# Shaping a minibinder against zeta toxin

The target is a zeta toxin from Burkholderiaceae, or possibly one domain of it. The binding site spans helices and adjoining loops, mixing aromatic side chains with many charged ones.

Target sequence: MIDVSAPLMSHNHLYRHVRDVVGVRGLAVVGVGRAGERGFQMLYRFADACDRLEACGINVIFVYPKESVRHVFDAASIRAARYRQKECLFLDEGGRFFRKPIHTKSLRAIYLDNGMQPNATTDVTLLDETWDELLRAFFAKIIGRCLH

The starting design, an 86-residue minibinder: MSRLDRFLNRLVAEGEAEPLEEVVDLDPDDDWVIFEADSGLVAFYAPRPPRQLVIIDDATGANYVYTAPAVLDEADEVAAEADRAR

In silico complex, binder last:
């Protein structure tokens, strides 16, 4: 699923590992394949969902492939306070973080528990017009597990 | 308030958005950029075909789509000014 030992490069050009970013109740990882605007809209459309996850002790990170480096750094240089104040935007520069590649115009959301063990996952095609509803449903499922 | 901020806020408040089904999801290799207003509006601008401006209200998730040439010609000017300020 993922290799927790693989490094991720933050928008601050620092290398991080899952253990550096996992929250007290886990980590939601949203991995994106090579994608157009839809793959970057989610940085902005899900701020409230991310805030709710983080209030539950679940940190949220977004992981892009190295081919998306230009757009990732553009998003980090735009003055979205969330991404300037929190290390949550990463590149899989080495290409080793996801054990199976994420297809072009697709995303993979993974919930890791506080022991960094995979607990839930979903794959979503960004070509599906319901992609944002599917991702919101996944976040709601994780929040429901945290509260119970 | 920057020209970008005034432009995006004016479009959301006064412009006529187009139906969302006419929006083309941009290819990863297309020439497009991201702009953000201090008010929380975010724009995805493609200056070349398929030429479009998409504004997202971060607070609500609402989308606003503009393809009218007059709007996009102004977006070119605003984008060029924003790039020089970076």
């Amino acid at each position: 699923m993922i290799d927790v030992s693989a490094p991720l490069m933050s928008h601050n050009h620092l290398y991080r590992h899952v253990r550096d970013v996992v929250g007290v109740r886990g980590l939601a990882v949203v991995g994106v394949g090579r994608a157009g605007e839809r793959g970057f809209q989610m940085l902005y459309r899900f701020a409230d969902a991310c805030d709710r996850l983080e209030a539950c002790g679940i940190n949220v990170i977004f992981v892009y492939p190295k081919e998306s480096v230009r757009h990732v750094f553009d998003a980090a240089s735009i003055r979205a306070a969330r991404y300037r104040q929190k290390e949550c935007l990463f590149l899989d520069e080495g290409g080793r973080f996801f054990r199976k590649p994420i297809h072009t115009k697709s995303l993979r959301a993974i919930y890791l528990d506080n022991g960094m063990q995979p607990n839930a996952t979903t794959d979503v095609t960004l070509l599906d017009e319901t992609w944002d509803e599917l991702l919101r449903a996944f976040f709601a499922k994780i929040i429901g597990r945290c509260l119970h | 308030m920057s020209r970008l901020d005034r432009f995006l806020n004016r479009l959301v408040a006064e412009g006529e958005a187009e139906p969302l089904e006419e929006v083309v999801d941009l290819d990863p290799d297309d020439d497009w950029v991201i702009f953000e207003a201090d008010s929380g509006l975010v724009a995805f601008y493609a200056p070349r075909p398929p030429r479009q401006l998409v504004i997202i209200d971060d607070a609500t998730g609402a989308n606003y789509v503009y393809t009218a040439p007059a709007v996009l010609d102004e977006a070119d000017e605003v984008a060029a000014e924003a790039d020089r300020a970076r």

All structures and binding changes here are computed, and none is confirmed by measurement.

At the start, the binder's strands lie against the target helix carrying Glu37, Phe40, Gln41, Tyr44 and Arg45, while a binder loop reaches toward target Arg34 and Ala35. Each design is compared with the current lead, the best design so far.

## p.Pro28Phe/p.Trp32Tyr

Relative to the starting design, p.Pro28Phe/p.Trp32Tyr is predicted to bind worse. In the original binder loop, Pro28 rests on target Arg34 and Ala35, and Trp32 lies against target Gly36, Glu37, Phe40 and His71. The variant cannot be placed reliably, so its contacts are unknown, and either edit could be responsible.

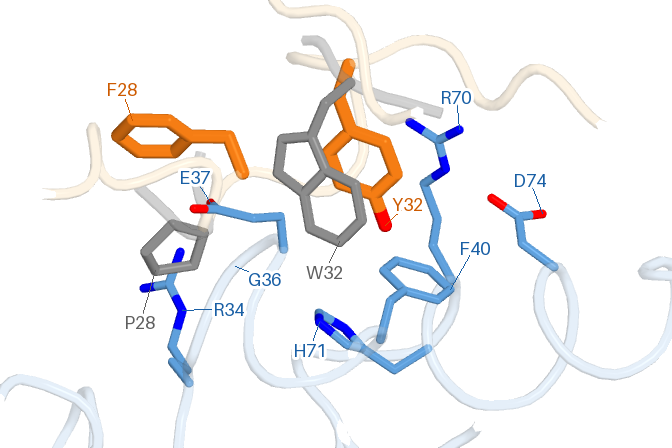
The edits p.Pro28Phe/p.Trp32Tyr, with old side chains in gray, new ones in orange and target residues, including Arg34, Phe40 and His71, in blue. These views use one predicted model apiece and draw its polar contacts as dashes; only those that persist from model to model count as bonds in the text.

## p.Pro28Thr

For the binder in complex with the target, p.Pro28Thr is predicted to reduce affinity. No dependable structure shows what becomes of the contacts with target Arg34 and Ala35. Proline restricts the backbone, so threonine may loosen the loop without adding an interaction to compensate.

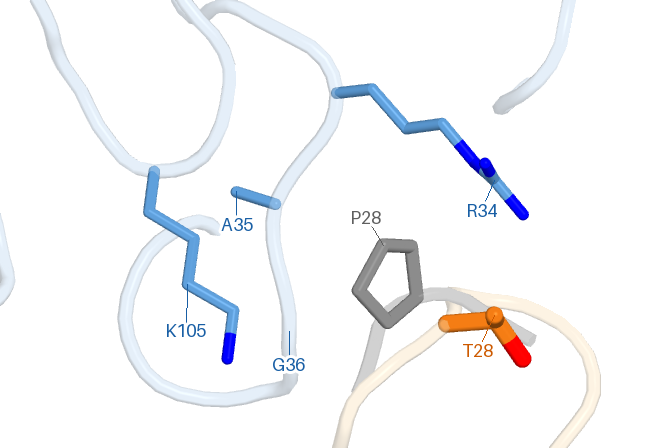
The edit p.Pro28Thr beside target Arg34, Ala35, Gly36 and Lys105.

## p.Ile34Thr/p.Phe44Leu

Should p.Ile34Thr/p.Phe44Leu be made, recognition of the target is expected to deteriorate. Ile34, on the binder's first strand, touches target Ile78, while Phe44, on the second, covers target Glu37, Phe40, Gln41 and Tyr44. Both replacements offer less hydrophobic surface, a plausible cost, but the new arrangement is uncertain and their effects cannot be separated.

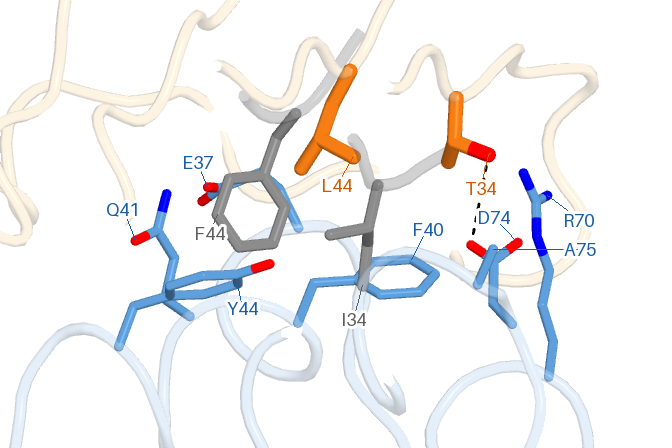
The edits p.Ile34Thr/p.Phe44Leu near target Glu37, Phe40, Gln41 and Tyr44.

## p.Gln52Ile

Built from the starting design, p.Gln52Ile is modelled as neither a stronger nor a weaker binder. Gln52, on the binder's third strand, only grazes target Glu37, and isoleucine makes no lasting contact. The position seems too peripheral for this swap to matter, and the starting design remains the lead.

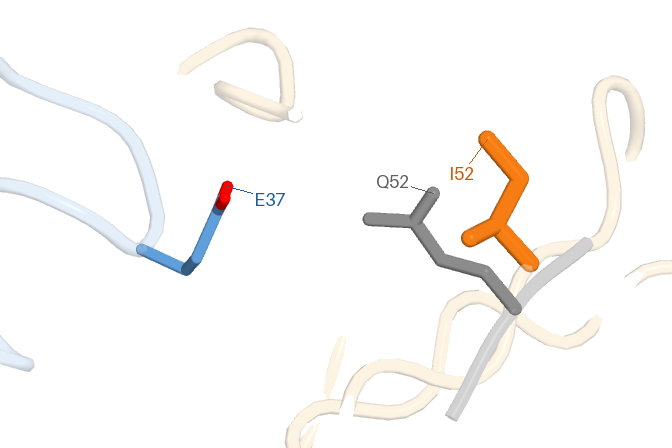
The edit p.Gln52Ile beside target Glu37.

## p.Phe35Tyr/p.Ile56Phe

With p.Phe35Tyr/p.Ile56Phe on the binder, predicted binding goes up, and both edits are carried forward. Position 35, on the first strand, stays out of steady contact either way. On the third strand, Phe56 lies against target Gln41 and Arg45, as isoleucine does, and binder Asn63 gains a hydrogen bond to Gln41.

A flat ring may cover those long target side chains better than a branched one. That makes Phe56 the likelier contributor, though this pair alone cannot establish it.

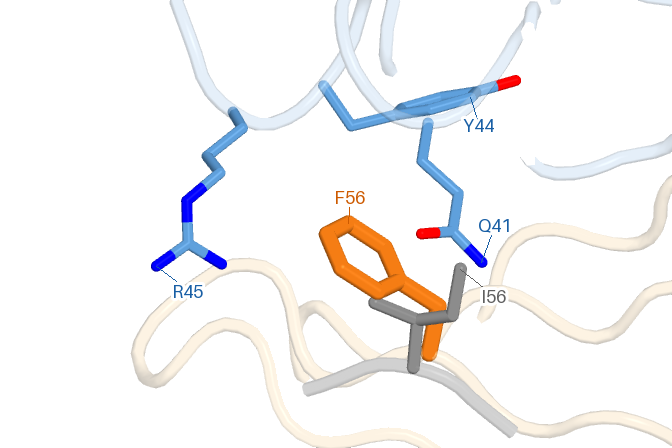
The edit p.Ile56Phe near target Gln41, Tyr44 and Arg45, with the old binder laid onto the new pose.

## p.Leu20Tyr

Relative to the current lead, p.Leu20Tyr is predicted to bind better, and it is kept. In a binder loop, Leu20 touches target Arg38 and Glu129, and its backbone hydrogen-bonds to Arg38. Tyr20 instead leans on target Glu37 and hydrogen-bonds to it, a natural pairing of hydroxyl and carboxylate.

Further away, binder Glu36 gains a hydrogen bond to the backbone of target Ala80, and the backbone of binder Gly61 gains one to target Arg45. The benefit may therefore be partly indirect.

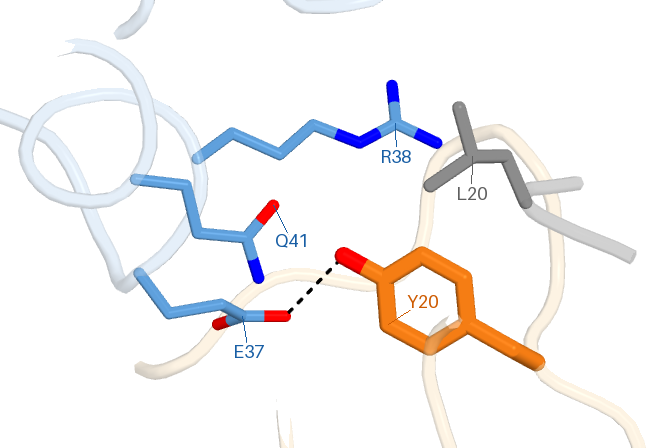
The edit p.Leu20Tyr near target Glu37, Arg38 and Gln41, with the old binder overlaid on the new pose.

## p.Glu36Asn/p.Gly61Glu

In the complex, p.Glu36Asn/p.Gly61Glu is computed to be affinity-neutral, and it is not kept. On the binder's first strand, Asn36 trades glutamate's hydrogen bonds to the target backbone at Arg79 and Ala80 for bonds to target Tyr44, Ser77 and the Asp74 backbone. On the fourth strand, Glu61 replaces a backbone hydrogen bond to target Arg45 with salt bridges to Arg45 and Arg136. Polar groups must shed water to pair up, so these exchanges may simply break even.

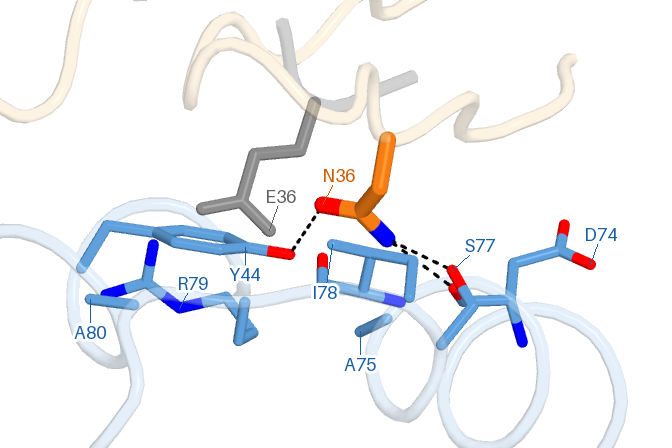
The edit p.Glu36Asn among target Tyr44, Asp74, Ser77, Arg79 and Ala80.

## p.Glu22Gln/p.Phe56Ala

Should p.Glu22Gln/p.Phe56Ala be made, recognition is predicted to weaken. The loop edit removes a negative charge close to target Glu129, but also loses a backbone hydrogen bond to target Arg38. Binder Phe56 spans target Gln41, Tyr44 and Arg45 in the current lead, whereas alanine reaches only Gln41. Lost packing may outweigh any relief of repulsion, although both edits could contribute.

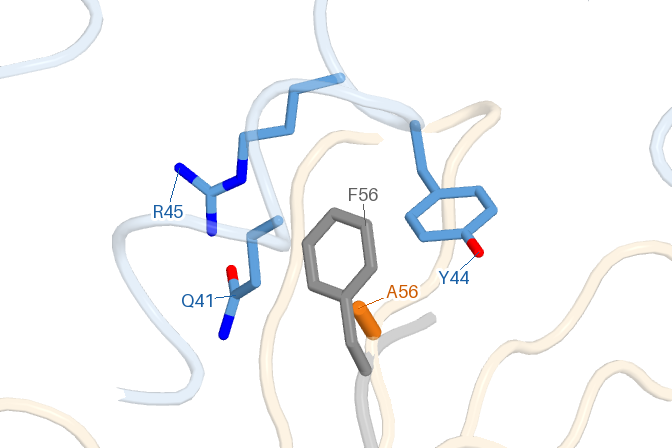
The edit p.Phe56Ala facing target Gln41, Tyr44 and Arg45.

## p.Phe56Ile

The p.Phe56Ile variant, built from the current lead, is predicted to be by far the weaker binder. It removes the ring covering target Gln41, Tyr44 and Arg45, and yields no trustworthy picture of the complex. Because this reversal changes only binder position 56, it supports phenylalanine as the source of the earlier paired gain.

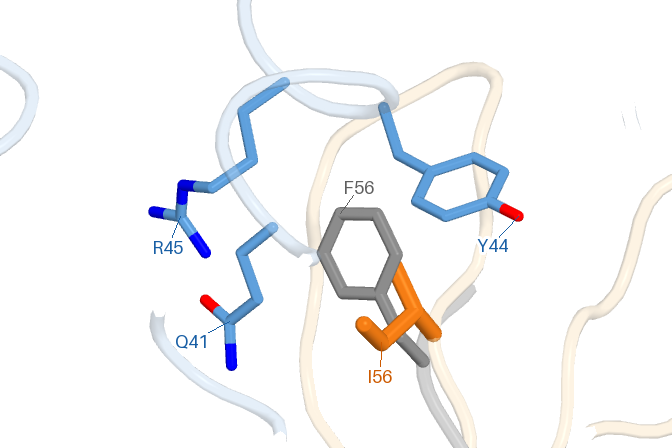
The edit p.Phe56Ile facing target Gln41, Tyr44 and Arg45.

## p.Trp32Tyr

With p.Trp32Tyr alone, modelled binding is down against the current lead. Binder Trp32 fits against target Gly36, Phe40 and His71. Tyrosine makes backbone hydrogen bonds to target Arg70 and His71, but packs only against His71. Its single ring appears too small to bridge the patch that tryptophan's fused rings cover.

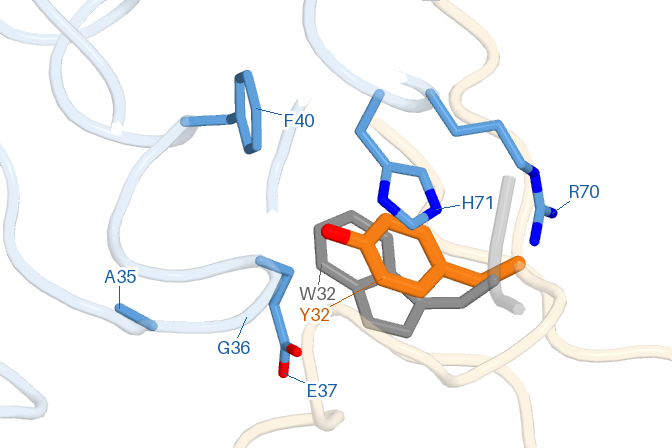
The edit p.Trp32Tyr among target Gly36, Phe40, Arg70 and His71.

## p.Ile34Val/p.Arg86Gln

Compared with the current lead, p.Ile34Val/p.Arg86Gln is expected to bind worse. Binder Ile34 here touches target Phe40, Ala75 and Ile78, while valine, one carbon smaller, touches Phe40 and Ala76. At the binder's tail, glutamine loses arginine's faint contact with target Asp74. Binder Trp32 also loses its hold on target His71. A poorer hydrophobic fit is plausible, but neither edit is tested alone.

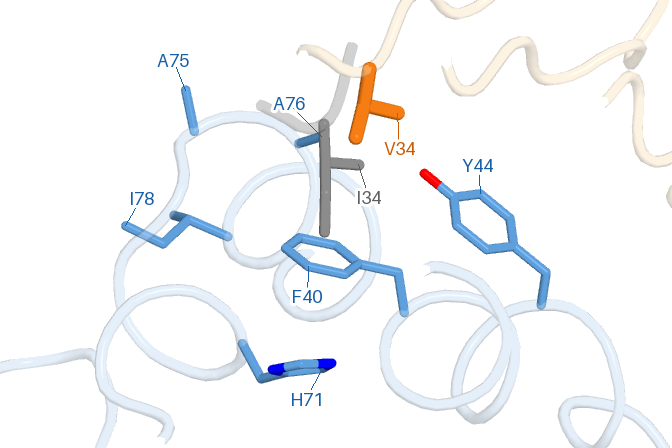
The edit p.Ile34Val near target Phe40, Ala75, Ala76 and Ile78.

## p.Tyr20Ala

For the complex, p.Tyr20Ala is a predicted affinity-neutral change, so the lead keeps Tyr20. Alanine gives up both the hydrogen bond and the packing with target Glu37 at no evident cost. Those contacts therefore cannot readily explain tyrosine's advantage over leucine. Perhaps removing leucine matters more than adding tyrosine.

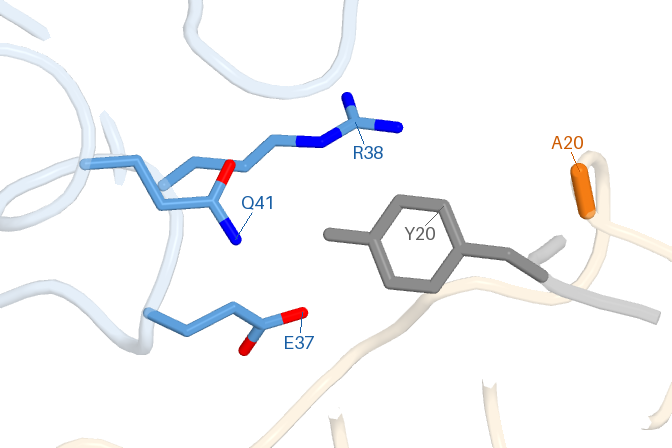
The edit p.Tyr20Ala near target Glu37, Arg38 and Gln41.

## p.Pro28Glu

Should p.Pro28Glu be made, recognition is expected to improve greatly, and this design becomes the lead. Binder Pro28 only rests against target Arg34, Ala35 and Lys105. Glutamate touches target Arg34, Glu67 and Ser68, and hydrogen-bonds to Ser68 and the backbone of Ala35 and Gly36. Nearby, binder Leu26 forms a backbone-to-backbone hydrogen bond with target Glu37.

The target's backbone amides and serine hydroxyl seem to form a nest for a carboxylate. Threonine, shorter and uncharged, presumably cannot exploit it, and a phenylalanine side chain cannot make these bonds.

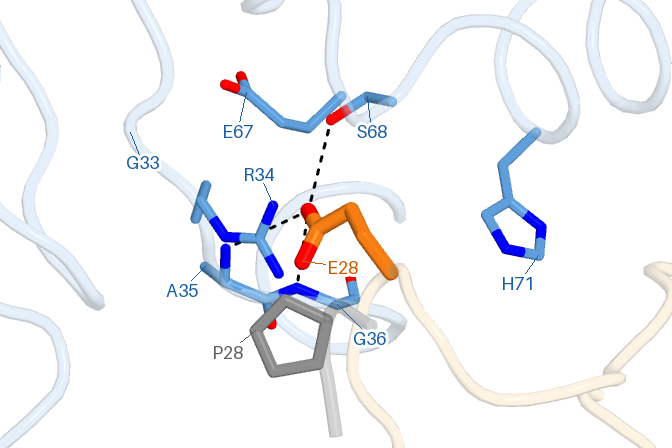
The edit p.Pro28Glu among target Arg34, Ala35, Gly36, Glu67 and Ser68.

## p.Val24Thr

Made from this new lead, p.Val24Thr is computed to be the weaker binder. Neither side chain at this binder loop position holds a target contact, so direct interactions do not explain the result. Elsewhere, binder Val54 loses target Glu37 and binder Phe56 loses target Tyr44, hinting that the added polarity shifts how the binder sits.

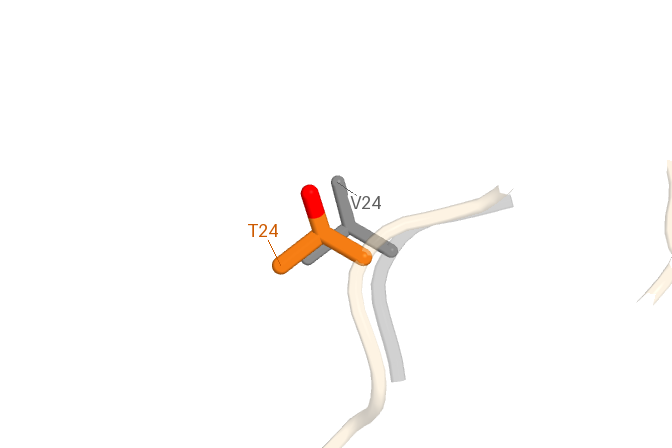
The edit p.Val24Thr, with no target residue close enough to draw.

## p.Asp30Glu/p.Val54Ala

With p.Asp30Glu/p.Val54Ala on the binder, predicted binding falls sharply. Loop position 30 keeps its backbone hydrogen bond to target Arg70. On the third strand, alanine loses valine's contact with target Glu37, and binder Tyr20 also lets go of target Glu37, Arg38 and Gln41. A gap left by the missing valine is a reasonable suspect, but the longer acid at position 30 cannot be cleared.

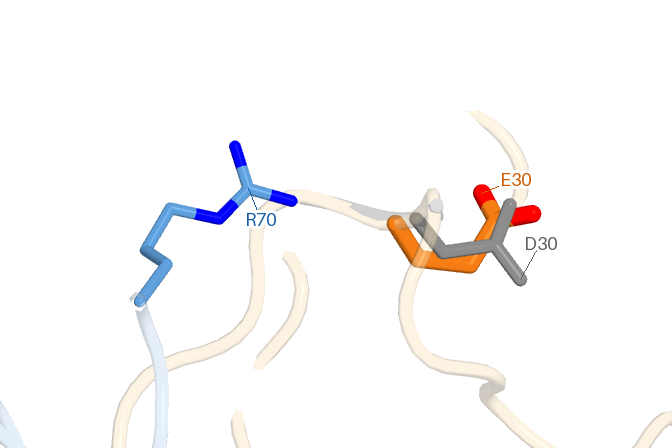
The edit p.Asp30Glu beside target Arg70.

## p.Trp32Ser

Relative to the current lead, p.Trp32Ser is predicted to bind far worse. Binder Trp32 covers target Gly36, Glu37, Phe40 and His71, and the serine variant has no reliable placement. A small polar side chain presumably leaves that patch bare, in keeping with the milder loss for tyrosine.

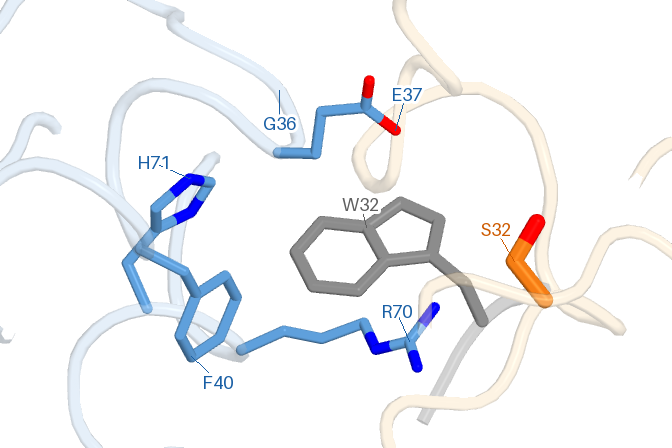
The edit p.Trp32Ser among target Gly36, Glu37, Phe40 and His71.

## The best design overall

The top design carries p.Leu20Tyr/p.Pro28Glu/p.Phe35Tyr/p.Ile56Phe. It is predicted to bind far better than the start, with a confidently modelled interface.

Its sequence: MSRLDRFLNRLVAEGEAEPYEEVVDLDEDDDWVIYEADSGLVAFYAPRPPRQLVIFDDATGANYVYTAPAVLDEADEVAAEADRAR

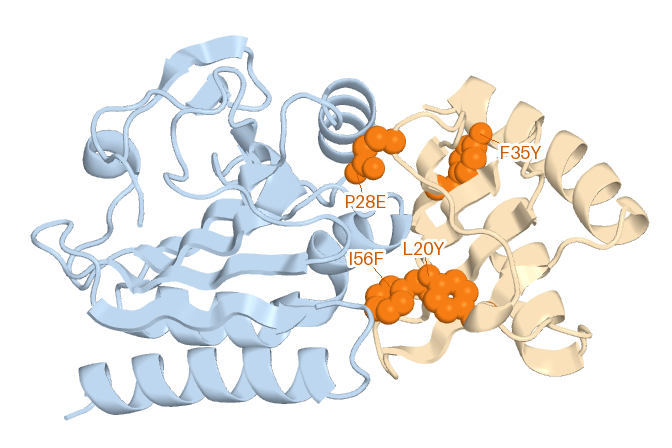
The whole final complex, with the target in pale blue, the binder in pale orange and side chains that differ from the start as orange spheres.

## What this target wants

The predictions favor three anchors on the binder. Glutamate at 28 accepts hydrogen bonds from target Ala35, Gly36 and Ser68. Tryptophan at 32 spans the patch around target Phe40 and His71. Phenylalanine at 56 covers target Gln41, Tyr44 and Arg45.

Around these, they favor keeping the binder's hydrophobic Ile34, Phe44 and Val54, though that evidence comes from paired edits. Binder Asp25 and Asp29 form salt bridges with target Lys105 and Arg34, but their importance is untested. Binder position 20 is predicted to do about as well with alanine as with tyrosine, and position 52 to tolerate isoleucine.

The predictions argue against shrinking the aromatic anchors or placing threonine at binder positions 24 or 28. Extra salt bridges do not guarantee a gain: charge appears to help most where the target offers several hydrogen-bond donors to hold it.